Binding a DUF2283 protein with an antibody Fv

How do you cover a surface that is part oily and part charged? This site on the DUF2283 domain-containing protein from Polycladomyces mixes tyrosines and prolines with carboxylates and a lysine, and burying a polar group costs energy unless it finds a partner.

The target: MKAQVTYDDYAGMGYIYFTPPTPGCVVKTVELEVNSDLMLDFDRNGRLVGIELGGKTSDRLKEWAGRNHIFEKHFHHDKGYFFRFMMTDLPHTLQYAVVEHVVFHFKDDRYNDFIGIDLYDIDQYSESFLVGN

The starting Fv: VH: EVQLQESGPSLVKPSQTLSLTCSVTGDFSDDDSWSWIRKFPGNKLEYMGYIVDVIRIYYHPSLKSRISITRDTSKNQYYLQLNSVTTEDTATYYCASLSRNVWGAGTTVTVSS VL: DIVLTQSPATLSVTPGDSVSLSCRASQSVSIYLHWYQQKSHESPRLLIKYASTLESGIPSRFSGSGSGTDFTLSINSVETEDFGMYFCQQTYLRSYTFGGGTKLEIK

Folding the sequences together gives this model.
């Protein structure tokens, strides 16, 4: 079974899948504006299908390698339901960046210490893949 | 213990598509990365790209318009296609798993009329 | 794209000499810099991984050092079997690039 989270020790690079892989699904890859070590893979409909983390940005992800169903379903009173993955409890101070209904969470104010991600466009994703219900 | 073997034509005409196969045997996982590398006559190595699966495919920017790397999981085979070749594509082509430090023996392809 | 610049391009030595080969990266690759040897008609042979870790089965006369952008491969007392090409390779990001190589040849 292919894991949702992978880590390549040779490259120091992690990957998180948000969808099962399908042929030709990635049509666009961009760097996160605030952190170029975080690459975003989009499909033809503009859906974020996976992210790649390199360098120090990937450090926390190493211990998550091989895991599946890493997301939880949450509710925000203004934004509705969303899927959340967090690698650590939230610090007293949290920084984040927003791209296309996706929120990237960082522990530090320079966007180097990636700790989690929220996916707000939940109809684009499989709950059974992300959460494992 | 993983073993790799390249196969394909040794001669290809300019403007045609170069197609190579990498056959993989032994114990490996679905998360393994399979690379194509080539060595030019001047002893220069070029990393061409890798495949893990249909989402995680990387192509070197200089080749992105002409290269395709694919896999057939039922045959444990990985494929390189390089379109619109010229004599500058004459090289020895290797498939490899870099993280496992396993290389094929290489296959030499000459692009000539 | 990370460019690796190797110097010198050619290094002519007598067996028994000690040599150092340089690899400089256009941006930091942390420790994700590896050294390969390639002799004529052979596949590349991994010598050093992660800047300084000697690969199993490689003679101890080979060593590596550096981090970030500046890396060195050292060969203590070159043997006749060591002549050939030497490449550095980075795997820090997905781009996996090779340096231009250093030819180690007999003087």
């Amino acid at each position: 079974m292919k894991a949702q989270v992978t880590y390549d020790d040779y490259a120091g690079m992690g990957y998180i899948y948000f969808t099962p892989p399908t042929p030709g699904c990635v049509v666009k890859t961009v760097e996160l504006e605030v952190n170029s070590d975080l690459m975003l893979d989009f499909d033809r409909n503009g859906r974020l299908v996976g992210i790649e983390l390199g360098g120090k940005t990937s450090d926390r992800l190493k211990e998550w390698a091989g895991r599946n169903h890493i997301f939880e379903k949450h509710f925000h009173h203004d934004k509705g339901y969303f899927f959340r993955f967090m690698m650590t409890d939230l610090p007293h101070t949290l920084q984040y960046a927003v791209v296309e209904h996706v929120v990237f969470h960082f522990k530090d104010d320079r966007y180097n210490d990636f700790i989690g991600i929220d996916l707000y466009d939940i109809d684009q994703y499989s709950e059974s893949f992300l959460v494992g219900n | 213990e993983v073993q790799l073997q390249e196969s394909g034509p040794s001669l290809v005409k300019p403007s045609q598509t170069l197609s190579l196969t990498c056959s993989v045997t032994g114990d490996f996982s679905d998360d393994d990365s399979w690379s194509w590398i080539r060595k030019f006559p001047g002893n220069k190595l070029e990393y061409m790209g890798y495949i893990v699966d249909v989402i995680r495919i990387y192509y070197h920017p200089s080749l992105k318009s002409r290269i395709s790397i694919t896999r057939d999981t039922s045959k444990n085979q990985y494929y390189l296609q390089l379109n619109s070749v010229t004599t500058e594509d004459t090289a020895t082509y290797y498939c490899a798993s870099l993280s496992r430090n396993v290389w094929g023996a290489g296959t030499t392809v000459t692009v000539s009329s | 794209d990370i460019v690796l610049t190797q110097s010198p391009a050619t290094l002519s030595v007598t067996p028994g000499d000690s040599v150092s080969l340089s690899c400089r990266a256009s941006q930091s690759v942390s420790i994700y810099l590896h050294w390969y040897q390639q002799k004529s008609h052979e596949s590349p042979r991994l010598l050093i991984k992660y800047a300084s870790t000697l690969e199993s089965g490689i003679p101890s006369r080979f060593s590596g050092s550096g981090s970030g952008t500046d890396f060195t491969l050292s060969i203590n007392s070159v043997e006749t079997e060591d002549f050939g090409m030497y490449f550095c390779q980075q795997t820090y990001l997905r781009s996996y690039t090779f340096g231009g190589g250093t030819k180690l040849e007999i003087k």

Every structure and outcome here is a computer prediction, untested by experiment. Binder residues are marked HC or LC for the heavy or light chain, numbered sequentially along each; unmarked residues are the target's. Initially, the HC meets Lys2, Tyr15, Tyr17 and the loop around Pro21, while the LC surrounds Tyr10 and reaches Glu52. Each round is compared with the reference, the best design so far.

1. We begin with HC Val54Ala in CDR-H2, and predicted affinity rises. Alanine keeps valine's contacts with Pro21, Thr22 and Pro23, while HC Ile55 now reaches Val49 and HC Arg56 hydrogen-bonds to Tyr17. Perhaps the smaller side chain lets its neighbours settle in. This becomes the reference.

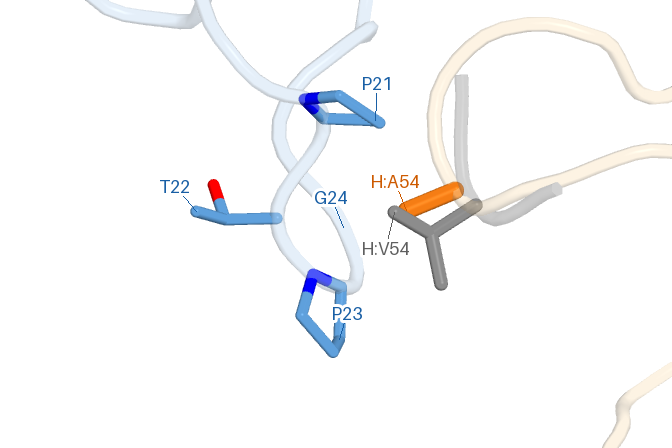
HC Val54Ala, with the old side chain gray, the new one orange, and target Pro21, Thr22, Pro23 and Gly24 blue. In every panel, a dashed line is a polar contact in that particular model; the text counts only contacts that most of the models share.

2. HC Arg56Ser in CDR-H2, LC His34Phe in CDR-L1 and LC Thr91Trp in CDR-L3 are together predicted to weaken binding greatly. The arginine hydrogen-bonds to Thr6 and Tyr17 in the reference, and both LC residues touch Tyr10. The variant cannot be placed reliably, so lost hydrogen bonds and crowding around Tyr10 are only guesses. We keep none of these.

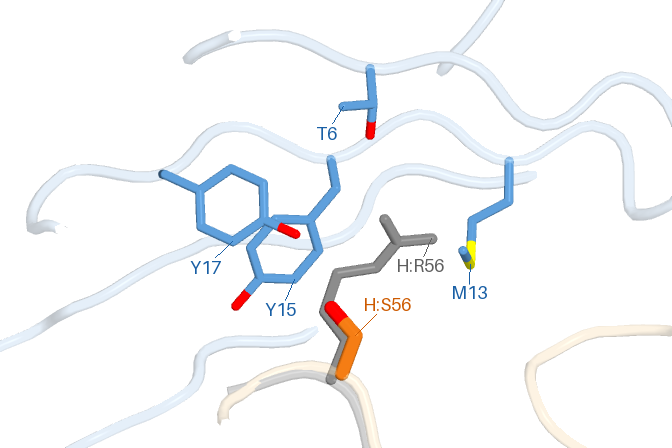
HC Arg56Ser, laid onto the earlier design's pose, with target Thr6, Met13, Tyr15 and Tyr17.

3. With LC Tyr92Asn in CDR-L3, predicted affinity is essentially unchanged. The ring rests against Gly55, whereas asparagine finds no lasting partner. That contact seems to contribute little, and the tyrosine stays.

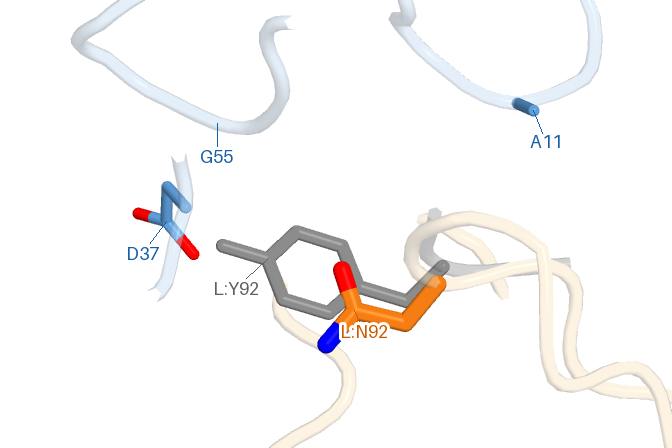
LC Tyr92Asn with target Ala11, Asp37 and Gly55.

4. LC Tyr50Val in CDR-L2 is predicted to strengthen binding. Tyrosine lies against Asp9 and Tyr10 and hydrogen-bonds to the Asp9 backbone; valine only grazes them. Elsewhere, HC Tyr50 gains a hydrogen bond to Glu52 and LC Leu93 meets Asp37, though HC Arg56 loses its bond to Tyr17. The local contacts do not explain the gain, which may reflect a shift of the whole Fv. We carry valine forward.

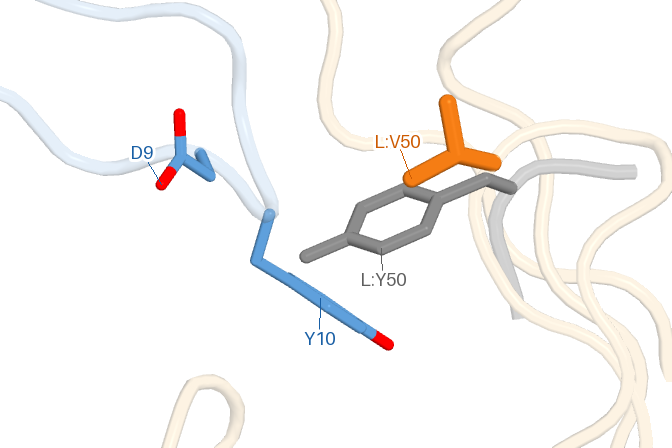
LC Tyr50Val with target Asp9 and Tyr10.

5. For HC Ile55Arg in CDR-H2, predicted binding is weaker. Isoleucine nestles among Tyr15, Tyr17, Pro21, Cys25, Val26 and Val49. Arginine retains only Tyr17, Pro21 and Val26, and HC Asp53 loses its salt bridge to Lys2, although HC Arg56 gains one to Glu52. In this pose, the new charge appears to sit in an oily patch without polar partners. The reference stands.

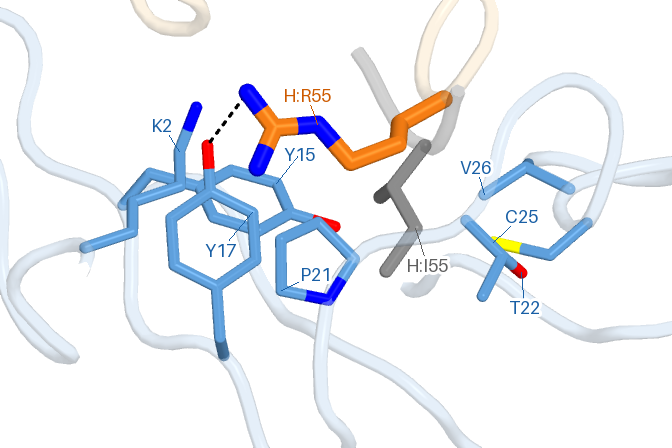
HC Ile55Arg with target Lys2, Tyr15, Tyr17, Pro21, Cys25 and Val26.

6. Now HC Ile55Arg comes with LC Val29Lys and LC Tyr32Lys in CDR-L1, and predicted affinity increases. This time arginine keeps isoleucine's contacts and hydrogen-bonds to Tyr15, Thr19 and the backbones of Thr19, Pro20 and Val49. LC Lys29 brushes Ser36, where valine had no steady contact, and LC Lys32 takes over the ring's contacts with Ala11 and Gly12. Comparison with round 5 shows that the lysines, as a pair, make the difference. They may suit the acidic target and favor a pose that satisfies the arginine. All three enter the reference.

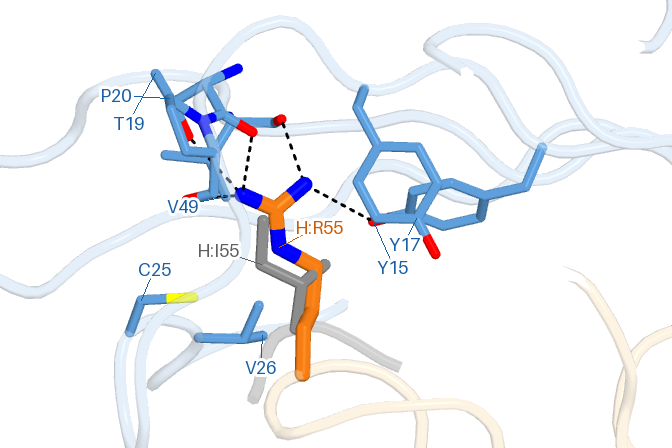
HC Ile55Arg with target Tyr15, Tyr17, Thr19, Pro20, Cys25, Val26 and Val49.

7. Predicted affinity falls with HC Asp53Asn in CDR-H2. The amide keeps the hydrogen bond to Tyr17 but cannot form aspartate's salt bridge to Lys2. HC Asp30 and HC Asp31 also lose their bonds to that lysine. Since the shape hardly changes, charge is the likely cause. Aspartate stays.

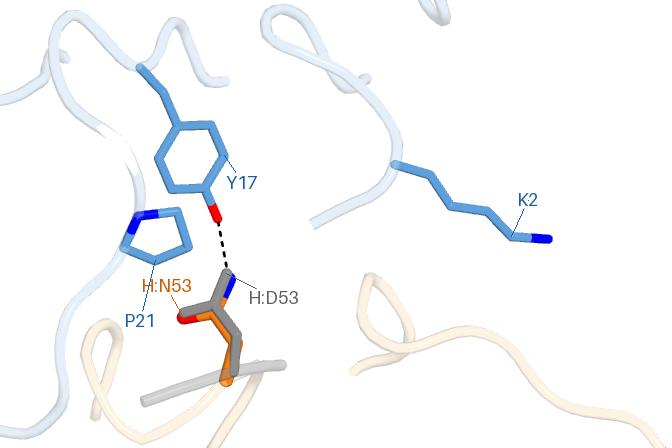
HC Asp53Asn with target Lys2, Tyr17 and Pro21.

8. LC Thr91Ile in CDR-L3 leaves predicted binding about level. Both branched side chains lie against Tyr10 and Ala11. Threonine makes no hydrogen bond to the target in this reference, so its hydroxyl appears dispensable. We retain threonine.

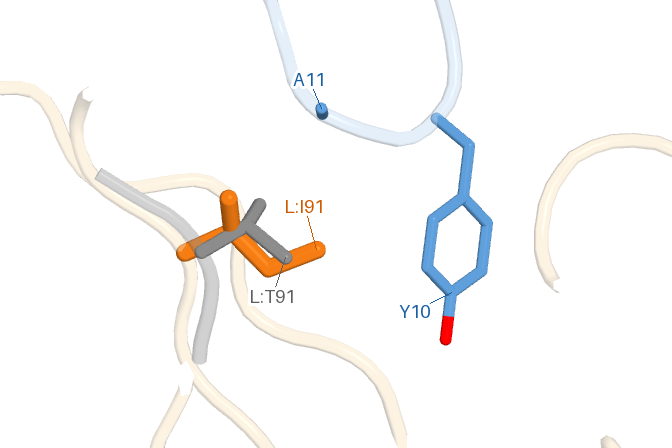
LC Thr91Ile with target Tyr10 and Ala11.

9. The variant with HC Tyr50Ile in CDR-H2 is inferior by the score. Tyrosine only skims Met13 and Glu52, and isoleucine has no lasting target contact. However, HC Asp31 slips from Thr6, HC Ala54 from Thr22, and HC Arg55 loses its packing against Tyr15. The ring may support the binding loops, and we keep it.

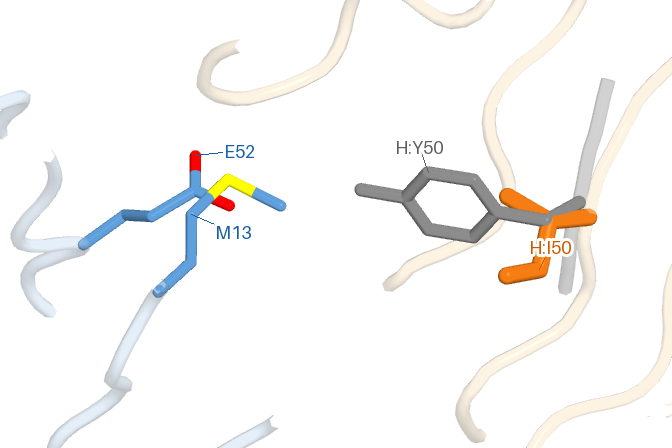
HC Tyr50Ile with target Met13 and Glu52.

10. Combining HC Arg55Thr in CDR-H2, HC Ser99Ala in CDR-H3 and LC Leu93Arg in CDR-L3 makes no clear difference to predicted affinity. Threonine still touches Tyr15, Tyr17 and Cys25 but lacks arginine's hydrogen bonds. Alanine, like serine, just grazes Asp8 and Tyr10. LC Arg93 keeps Met39 and trades leucine's contacts with Asp37 and Glu52 for a salt bridge to Glu31 and a hydrogen bond to the Ser36 backbone. Gains may offset losses, and the reference holds.

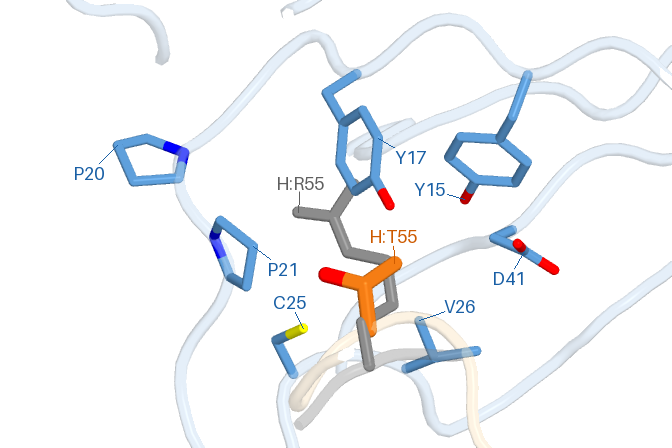
HC Arg55Thr with target Tyr15, Tyr17, Pro20, Pro21, Cys25, Val26 and Asp41.

11. With LC Arg94Tyr in CDR-L3, predicted affinity decreases sharply. Arginine forms salt bridges to Asp41 and Glu52. Tyrosine hydrogen-bonds to Glu52 and touches Thr29 and Met39, but a neutral ring apparently cannot replace a positive charge between these carboxylates. Arginine remains.

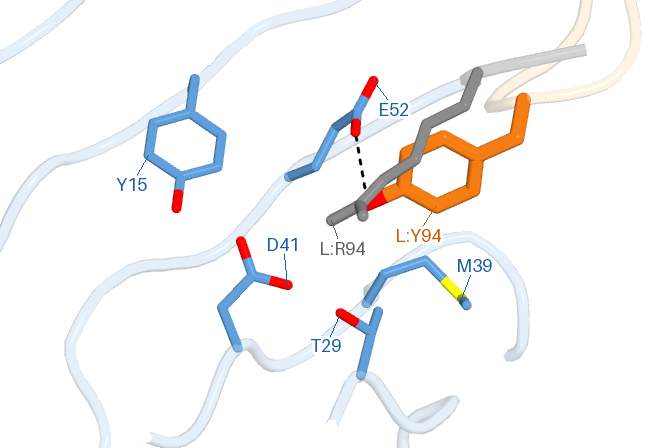
LC Arg94Tyr with target Tyr15, Thr29, Met39, Asp41 and Glu52.

12. LC Ser30Arg in CDR-L1 is predicted to weaken binding. Serine sits lightly against Asp37 and Gly55, whereas arginine lies along Gly55 and Lys56 without a salt bridge. Approaching a like charge may cost more than the added contact returns. We stay with serine.

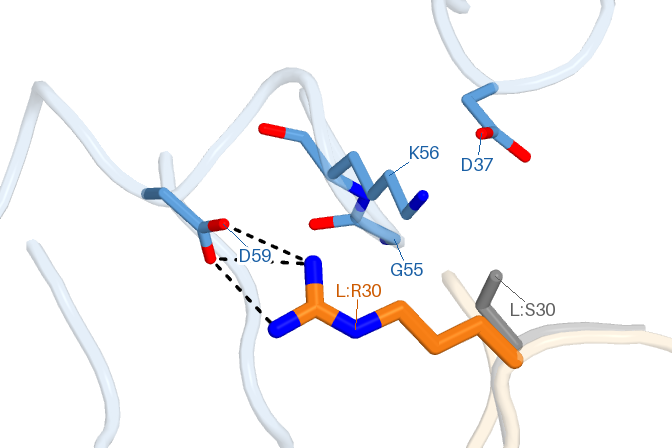
LC Ser30Arg with target Asp37, Gly55, Lys56 and Asp59.

13. Back in CDR-H2, HC Asp53Gln makes predicted binding much weaker. Glutamine preserves the Tyr17 hydrogen bond and the Pro21 contact, but both it and HC Asp31 lack the former salt bridges to Lys2. A new one from HC Asp30 does not compensate. As with asparagine, lost charge is the probable cause, perhaps aggravated by extra length. We discard the substitution.

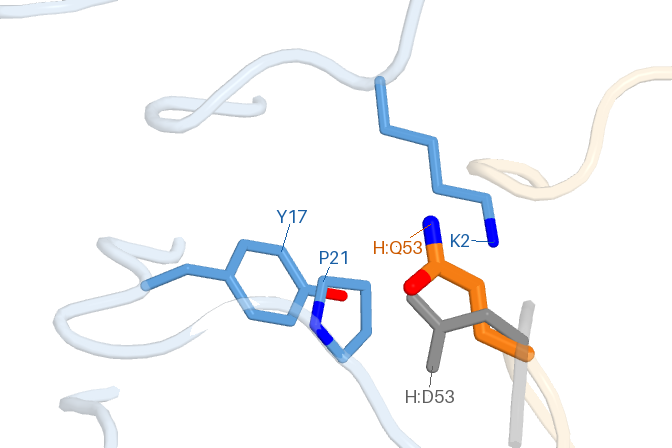
HC Asp53Gln with target Lys2, Tyr17 and Pro21.

14. When HC Val52Trp, HC Ala54Arg and HC Arg55Leu enter CDR-H2 together, predicted affinity falls steeply. Tryptophan meets Tyr15, where valine only skimmed Lys2 and Tyr17. Leucine keeps just Tyr15 and Val26, with no hydrogen bonds. HC Arg54 leaves alanine's place by Thr22 and Pro23, bonds to Tyr17 and approaches Lys2, which loses its salt bridge to HC Asp53. Repulsion is plausible, but we cannot divide the blame. None is kept.

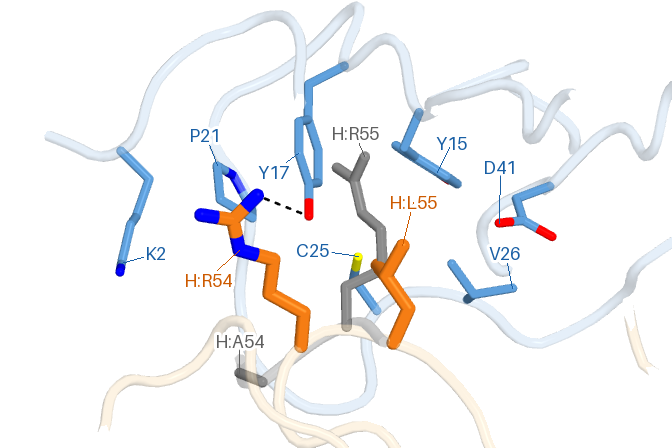
HC Arg55Leu and HC Ala54Arg with target Lys2, Tyr15, Tyr17, Pro21, Val26 and Asp41.

15. HC Asp30Asn in CDR-H1, with HC Arg55Gly and HC Arg56His in CDR-H2, is far inferior by the score. Asparagine touches Lys2 without the former backbone hydrogen bond. Glycine vacates arginine's pocket, only grazing Gly24 and Val26. Histidine hydrogen-bonds to Tyr15 and Asp41 instead of Thr6 and Tyr17, and HC Asp53 loses its bonds to Lys2 and Tyr17. The HC's hold seems broadly loosened, though no single substitution is isolated. The reference is unchanged.

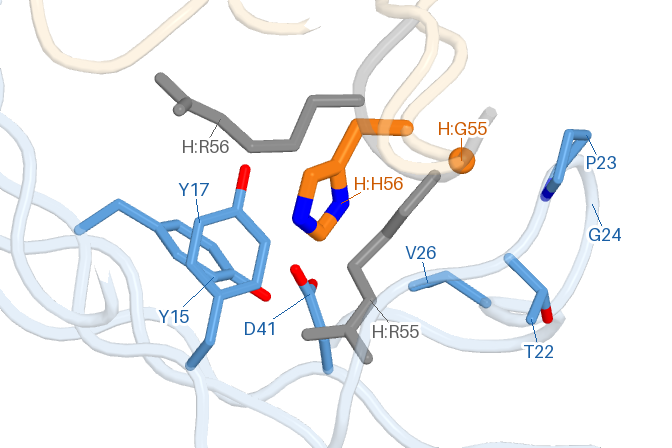
HC Arg55Gly and HC Arg56His with target Tyr15, Tyr17, Gly24, Val26 and Asp41.

The best design overall comes from round 6 and carries HC Val54Ala, HC Ile55Arg, LC Val29Lys, LC Tyr32Lys and LC Tyr50Val. Its predicted binding is far stronger than the starting Fv's, and its interface is modelled with confidence.

Its sequence: VH: EVQLQESGPSLVKPSQTLSLTCSVTGDFSDDDSWSWIRKFPGNKLEYMGYIVDARRIYYHPSLKSRISITRDTSKNQYYLQLNSVTTEDTATYYCASLSRNVWGAGTTVTVSS VL: DIVLTQSPATLSVTPGDSVSLSCRASQSKSIKLHWYQQKSHESPRLLIKVASTLESGIPSRFSGSGSGTDFTLSINSVETEDFGMYFCQQTYLRSYTFGGGTKLEIK

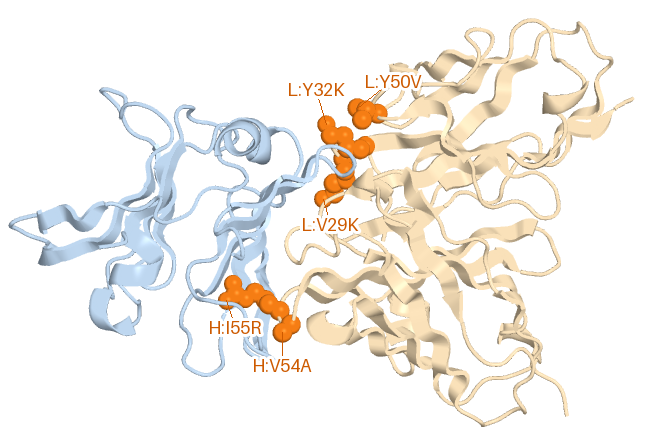
The whole final complex, target pale blue and binder pale orange, with side chains that differ from the start as orange spheres.

So what does this target want? Above all, the predictions favor matched charges: aspartate at HC 53 facing Lys2, backed by HC Asp31, and arginine at LC 94 facing Asp41 and Glu52. They favor small side chains at HC 54 and LC 50, and tyrosine at HC 50. The pocket by Tyr15 and Val26 suits isoleucine at HC 55, or arginine when the lysines at LC 29 and 32 accompany it. HC Arg56 lies against Tyr15 and Tyr17, while HC Leu98 and LC His34, Tyr36, Gln89 and Thr91 enclose Tyr10, though most of these are not tested singly. LC 91 tolerates isoleucine, and LC 92 appears forgiving.

The predictions argue against neutralizing HC 53 or LC 94 and against arginine at LC 30, beside Lys56. Less certainly, because these substitutions come in groups, they discourage a positive charge near Lys2, an empty pocket at HC 55, replacing HC Arg56, and large rings crowding Tyr10.